The target is the DNA binding domain protein of 6-O-methylguanine DNA methyltransferase from Coriobacteriia.

Target sequence: MGAFSDKAFDIVRRIPRGRVMSYGAVARAIGEPRKSRFVGYAMRNNPDPDIYPCHRVVFKDGAICDSYVFGGPEVQKRLLEQEGVPFLDDTHVDMAKCAWTPGEDTFGRPTDIDWEREIGD

Starting binder, a nanobody numbered sequentially along its chain: EVQLVESGGGVVQPGRSLRLSCAASGFTISSYTMSWVRQAPGKGLEWIGDINPKGGINYNPSLKSLVTISRDDSTNTLYLQMNSLRAEDTAIYYCAKEYGGGDDGPDLWGKGTLVTVSS

Backbone model:
Amino acid sequence: MGAFSDKAFDIVRRIPRGRVMSYGAVARAIGEPRKSRFVGYAMRNNPDPDIYPCHRVVFKDGAICDSYVFGGPEVQKRLLEQEGVPFLDDTHVDMAKCAWTPGEDTFGRPTDIDWEREIGD
Amino acid sequence: EVQLVESGGGVVQPGRSLRLSCAASGFTISSYTMSWVRQAPGKGLEWIGDINPKGGINYNPSLKSLVTISRDDSTNTLYLQMNSLRAEDTAIYYCAKEYGGGDDGPDLWGKGTLVTVSS
Repeated sequence: MGAFSDKAFDIVRRIPRGRVMSYGAVARAIGEPRKSRFVGYAMRNNPDPDIYPCHRVVFKDGAICDSYVFGGPEVQKRLLEQEGVPFLDDTHVDMAKCAWTPGEDTFGRPTDIDWEREIGD
Repeated sequence: EVQLVESGGGVVQPGRSLRLSCAASGFTISSYTMSWVRQAPGKGLEWIGDINPKGGINYNPSLKSLVTISRDDSTNTLYLQMNSLRAEDTAIYYCAKEYGGGDDGPDLWGKGTLVTVSS
């Protein structure tokens, strides 16, 4: 697992149960906004899904991965539904309700967070 | 049914060339960015290159002198030509379709085709 993958998994392990991030959001969080595809490659080579909950990584519009590596889209959907993630249809989570931003778990005072920039995207 | 099927793998001697195919069904290959990716034993996935809908091709700089990507729209097939193969090119070779919803990654993968470069 290379330096890029290590950074991606450091973010992914922090995604709370019941929340998701897009591949692009993970890439932006590690300072590599043009490398969402490579986040996908890292997730496909996930060494331990119990440590790194890659099922919580979805596409920007909320779509689950058709080729989800640990058993396909039905498994990814089941894992997300068990965590209470709301779905808009059979294949898309409701990103407006469940998208997570890494700053949410590390902020101290409200003035440390630009909520419109951090959440409103 | 929507799927990608790679073929053309096998055992080849060092220095030889090999052409891999990726047959797509259930969608039009020229409507998406399509990628070749490989995984050597015990290693992570390595991006080889991609081709976008307009036919623009990008290669991994470390591989660009050794590989050529092409697409045949009439047969809905993606190709990877590999030249001067070395033992380190032993890997499972995958094709992948990028998700078309924006700033995203691959959503569809083939099962892969094994290339073994051995004397």

All structures and binding effects described here are computed, not measured in a laboratory.

Q: Does the binder substitution D103L leave binding unchanged?

A: No, predicted binding drops sharply. D103, in the binder's CDR3 loop, forms a salt bridge with target R28. With leucine there, the binder cannot be placed reliably on the target, which suggests that a hydrophobic side chain suits this charged patch poorly.

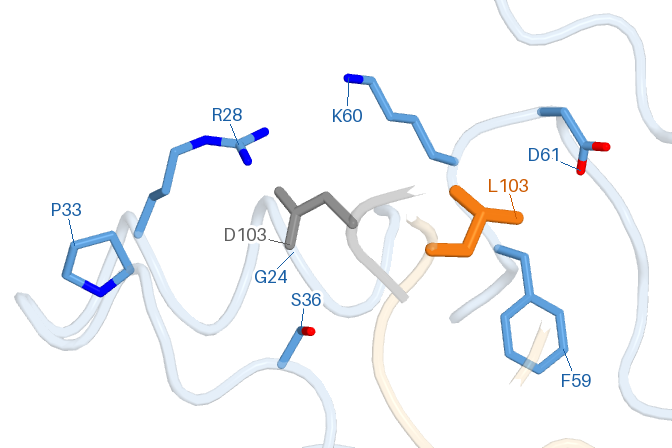
D103L is laid onto the starting pose near target R28, S36 and K60, with the old side chain gray, the new one orange and target residues blue. Here and below, any dashes link polar atoms that lie close in one sampled model; the discussion ignores those that don't recur across predictions.

Q: Good or bad for binding: E98H?

A: Bad, according to the prediction. E98 in CDR3 rests against target R37 and forms a salt bridge with it. Histidine keeps the contact but loses the bridge, so the missing negative charge is the likely cost.

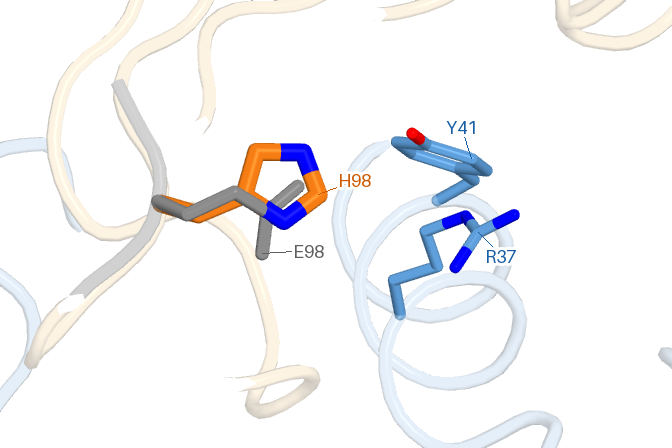
E98H is shown with target R37 and Y41.

Q: Does L108F reduce the binder's affinity for the target?

A: Yes, modelled affinity decreases. L108 in CDR3 only grazes target D66 and S67, whereas phenylalanine lies against D66. An aromatic ring may be a poor neighbour for that acidic residue.

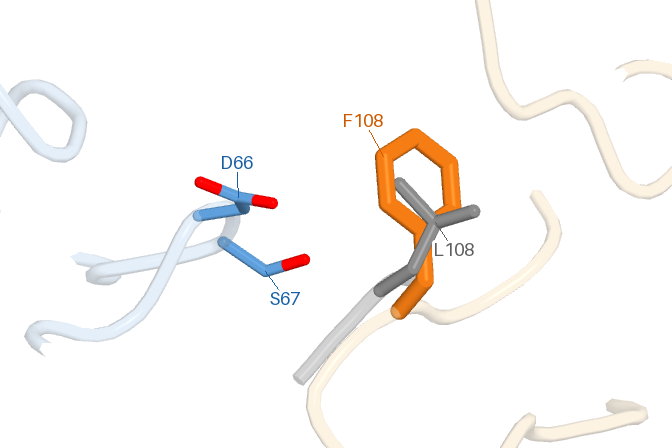
L108F is shown with target D66 and S67.

Q: In your opinion, does E98Y push affinity up or down?

A: Down, and the predicted loss is large. Tyrosine replaces the acid that pairs with target R37 with a bulky, neutral ring. No dependable model of the complex results, so its new contacts are unknown.

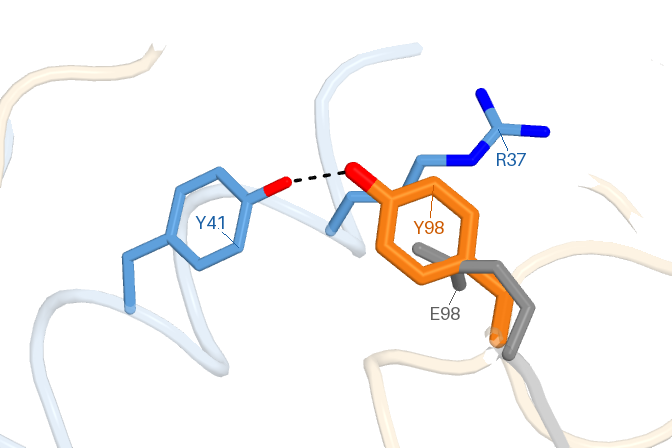
E98Y appears beside target R37 and Y41.

Q: Is binding the same after P106A?

A: No, computed binding falls steeply. P106 in CDR3 sits against target Y41, and the alanine variant has no well-defined position on the target. Proline may supply both a snug surface for the aromatic ring and a restraint on the loop.

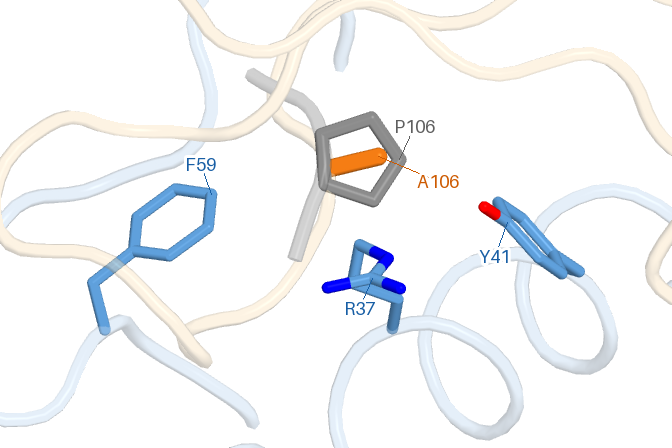
P106A is shown with target R37, Y41 and F59.

Q: Is D107V good or bad for binding?

A: Very bad, by prediction. D107 in CDR3 contacts target F59, while its backbone hydrogen-bonds to target D66 and S67. With valine, the bound arrangement becomes uncertain. A branched, nonpolar side chain might disturb the loop shape that those backbone bonds need.

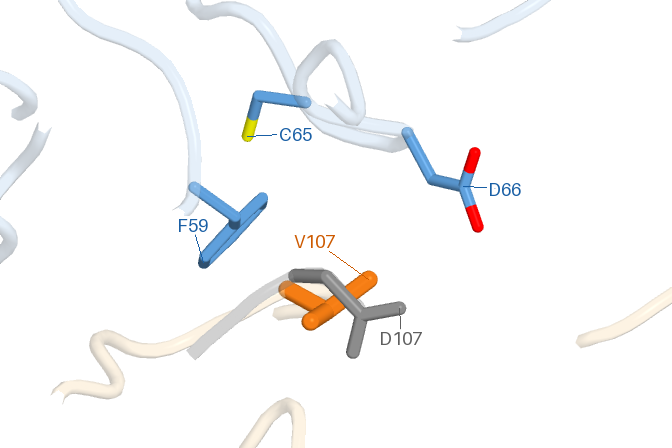
D107V is shown with target F59, C65 and D66.

Q: Does S35N lower the binder's affinity?

A: Yes, affinity is expected to decrease. S35 in CDR1 scarcely reaches target Y41. Asparagine hydrogen-bonds to target R37, binder W47 gains contact with that arginine, and binder D103 gains a salt bridge to target K60. These added contacts do not explain the decline.

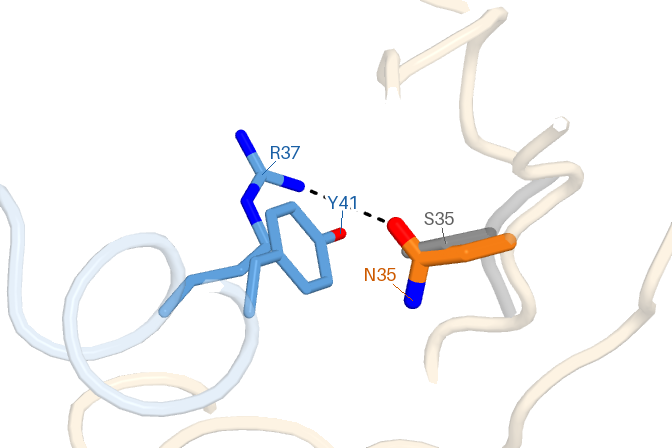
S35N is shown with target R37 and Y41.

Q: Which way would you say D103E moves affinity, up or down?

A: Up, in the prediction. The salt bridge to target R28 gives way to a hydrogen bond from the backbone of binder E103 to target S36, and binder W47 settles against target R37. Since leucine fares so poorly here, an acidic side chain may matter more than that particular bridge. D103E is carried forward into the parent sequence, the running best on which variants are built and against which they are judged.

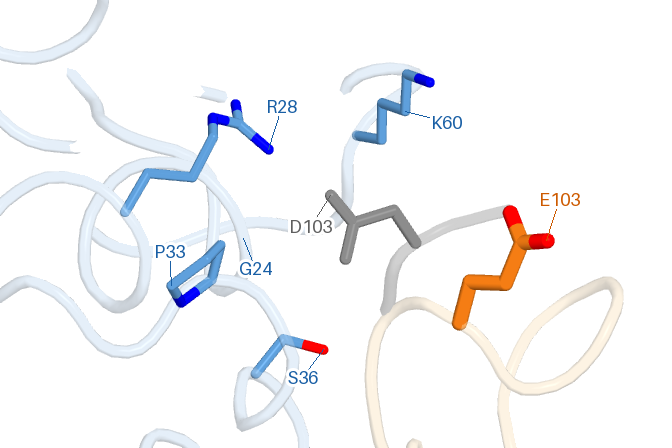
D103E is shown with target R28, S36 and K60.

Q: Does E98Q leave binding unchanged?

A: No, predicted binding goes down. Glutamine has nearly the shape of glutamate without the charge, and the salt bridge to target R37 dwindles to a faint contact. The backbone of binder D104 gains a hydrogen bond to target S36, but apparently this cannot make up for it.

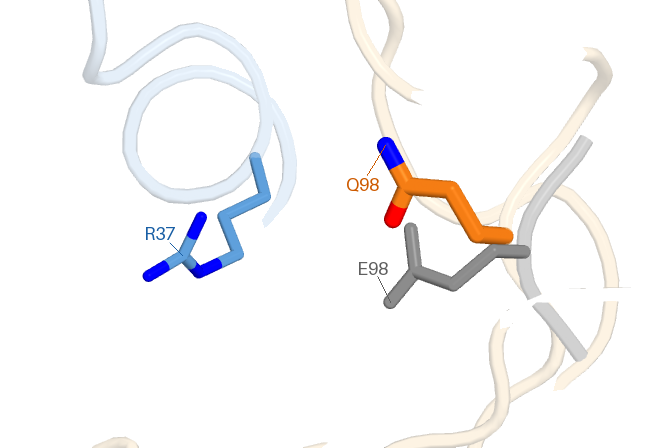
E98Q is shown with target R37.

Q: Good or bad for binding: G100P?

A: Good, as modelled. Neither glycine nor proline at this CDR3 position keeps a lasting contact with the target. Nearby, however, binder E103 now lies against target K60 and forms a salt bridge with it, and the backbone of binder D104 bonds to target S36. Proline restricts backbone motion, so it may hold its neighbours in a useful shape. G100P joins D103E in the parent sequence.

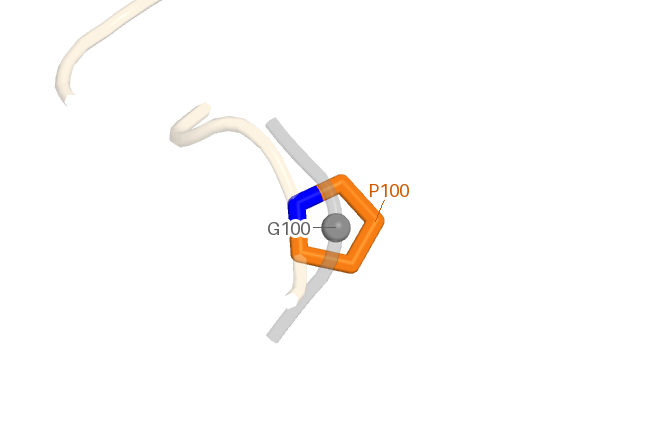
G100P is shown with no target residue close enough to be drawn.

Q: Does D50K reduce the binder's affinity for the target?

A: Yes, computed affinity decreases greatly. D50 in CDR2 forms a salt bridge with target R37, as binder E98 does. Lysine reverses the charge and probably repels the arginine, and the variant yields no trustworthy bound structure.

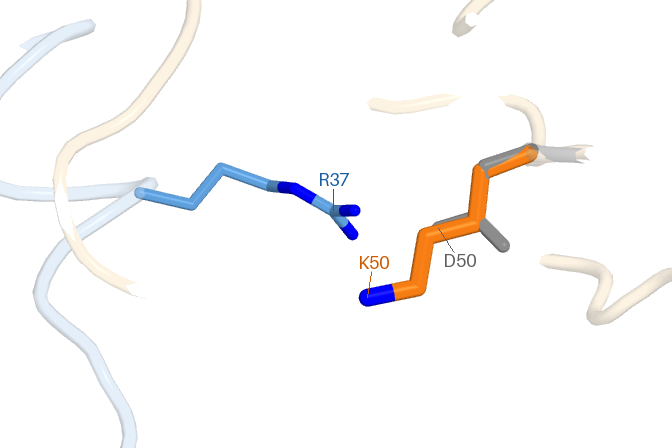
D50K is laid onto the pose of the parent sequence beside target R37.

Q: What is your view: does E98R push affinity up or down?

A: Far down, by prediction. The other acid paired with target R37 becomes a positive residue, and again the binder's placement is unresolved. Both charge reversals suggest that this arginine needs negative partners.

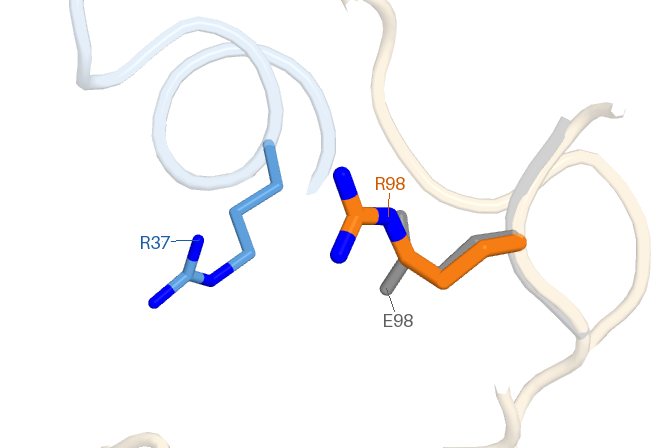
E98R is shown with target R37.

Q: Does E98Y leave binding unchanged now that the parent sequence carries G100P+D103E?

A: No, predicted binding again falls heavily. This time the contacts can be read: tyrosine leans on target R37 and hydrogen-bonds to target Y41, but the salt bridge is gone. Binder Y99 gains a hydrogen bond to target H92, while binder E103 fits less closely against target K60. The new bonds seem a poor trade for the charge pair.

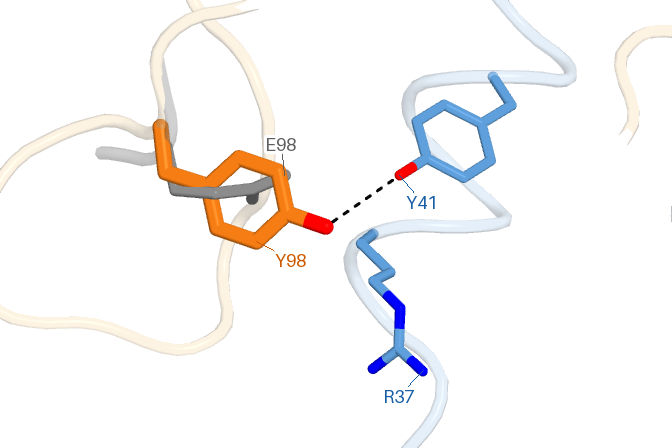
E98Y is shown with target R37 and Y41.

Q: Is P106V good or bad for binding?

A: Bad, by a wide computed margin. Valine keeps proline's contact with target Y41 and adds target R37. Binder T33, S35 and L45 also gain contacts, but binder W47 loses target R37 and binder E103 loses its salt bridge to target K60. With alanine also faring badly, proline's constrained ring is probably what counts.

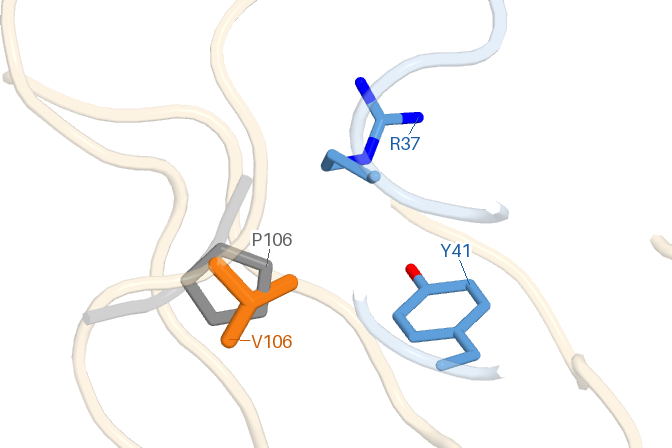
P106V is shown with target R37 and Y41.

Q: Does E98D lower the binder's affinity?

A: Yes, modelled affinity decreases. Aspartate preserves the salt bridge to target R37, but binder W47 no longer rests on that arginine. The side chain is one carbon shorter and may draw the arginine out of position, so reach appears to matter along with charge.

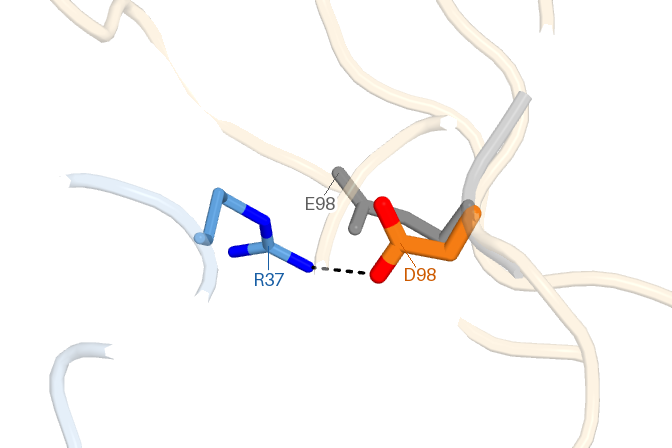
E98D is shown with target R37.

Q: Would you expect L108H to send affinity up or down?

A: Down, the prediction says. Where leucine only brushes target D66 and S67, histidine sits against D66 and hydrogen-bonds to it. Binder D107 loses its backbone pairing with target D66, though it gains a bond to target S67, and binder W109 loses its close fit against S67. As with phenylalanine, closer contact with target D66 does not pay, here perhaps because it unsettles the neighbours.

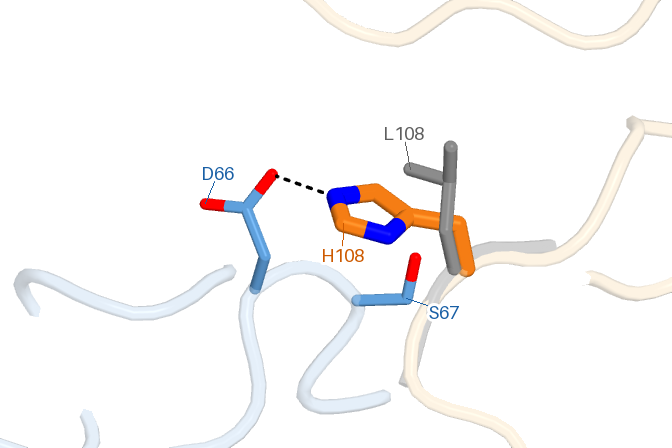
L108H is shown with target D66 and S67.

Q: Is binding the same after Y99P?

A: No, it is predicted to be much weaker. Y99 in CDR3 lies across target F59, D61 and A63 and hydrogen-bonds to D61. Proline retains only the F59 contact, and binder D107 loses its backbone pairing with target D66 and S67. The substitution seems both to remove a broad contact surface and to distort the loop.

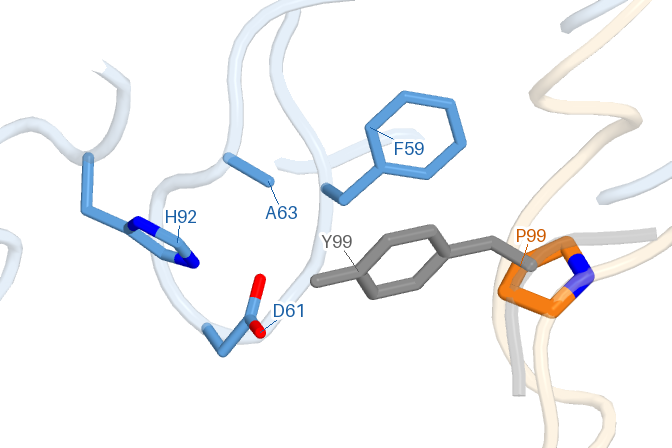
Y99P is shown with target F59, D61, A63 and H92.

Q: Good or bad for binding: G105V?

A: Good, with a large predicted gain. Glycine at this CDR3 position hardly meets target S36, R37 and F59, whereas valine nestles against them and against target Y23 and G40, probably filling a vacant space. Binder E103 gains hydrogen bonds to the backbone of target Y23 and G24, and binder Y99 bonds to target H92. These gains appear to outweigh losing binder W47's contact with target F38, binder E103's salt bridge to target K60 and binder D104's bond to target S36. G105V is kept.

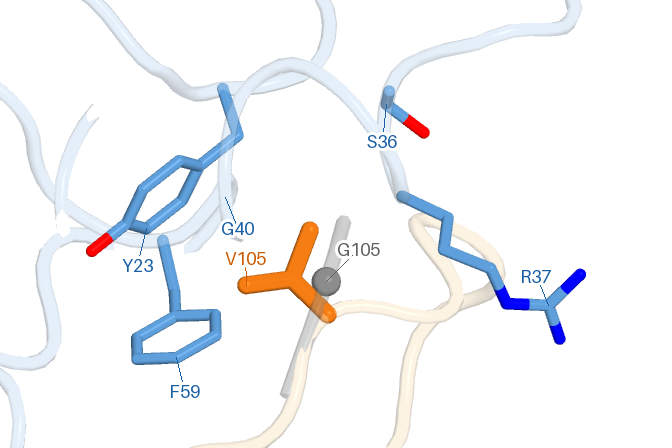
G105V is shown with target Y23, S36, R37, G40 and F59.

The best design overall carries G100P+D103E+G105V and is predicted to bind far better than the start, with a confidently modelled interface.

Final sequence: EVQLVESGGGVVQPGRSLRLSCAASGFTISSYTMSWVRQAPGKGLEWIGDINPKGGINYNPSLKSLVTISRDDSTNTLYLQMNSLRAEDTAIYYCAKEYPGGEDVPDLWGKGTLVTVSS

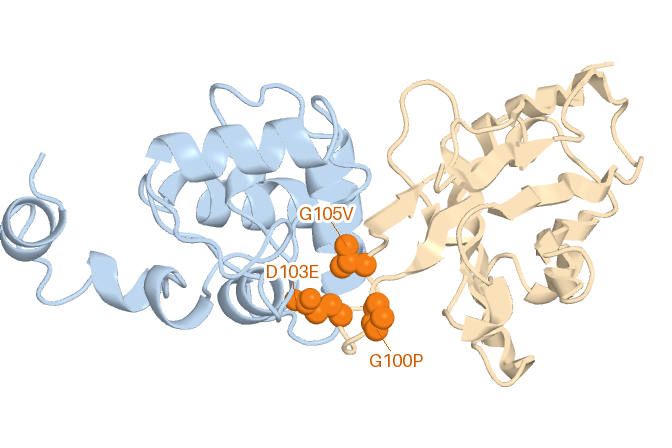
The whole final complex shows the target in pale blue and the binder in pale orange, with the side chains of G100P+D103E+G105V as orange spheres.

The predictions favor a binder that meets target R37 with acids at positions 50 and 98, with glutamate preferred to aspartate at 98. Around target Y41, the favored design presents a largely hydrophobic surface made of binder P106 and framework residues V37, L45, W47 and W109, while binder Q39 hydrogen-bonds to target N45. Those framework positions are not varied, so their role rests on modelled contacts alone.

Along the binder's CDR3, the predictions favor tyrosine at 99 to cover target F59, D61 and A63, and a compact nonpolar valine at 105 to fit among target Y23, G40 and F59. Glutamate suits 103, where it reaches the target backbone, and aspartate suits 107, whose own backbone pairs with target D66 and S67. Prolines at 100 and 106 plausibly keep the loop in shape.

On the binder, the predictions argue against positive charge at 50 or 98, neutral replacements at 98, leucine at 103, valine at 107, proline at 99, and alanine or valine at 106. They also disfavor asparagine at 35 and aromatic rings at 108, even though these add contacts. An extra contact is no guarantee of better predicted binding, so each is best judged alongside what happens to the rest of the interface.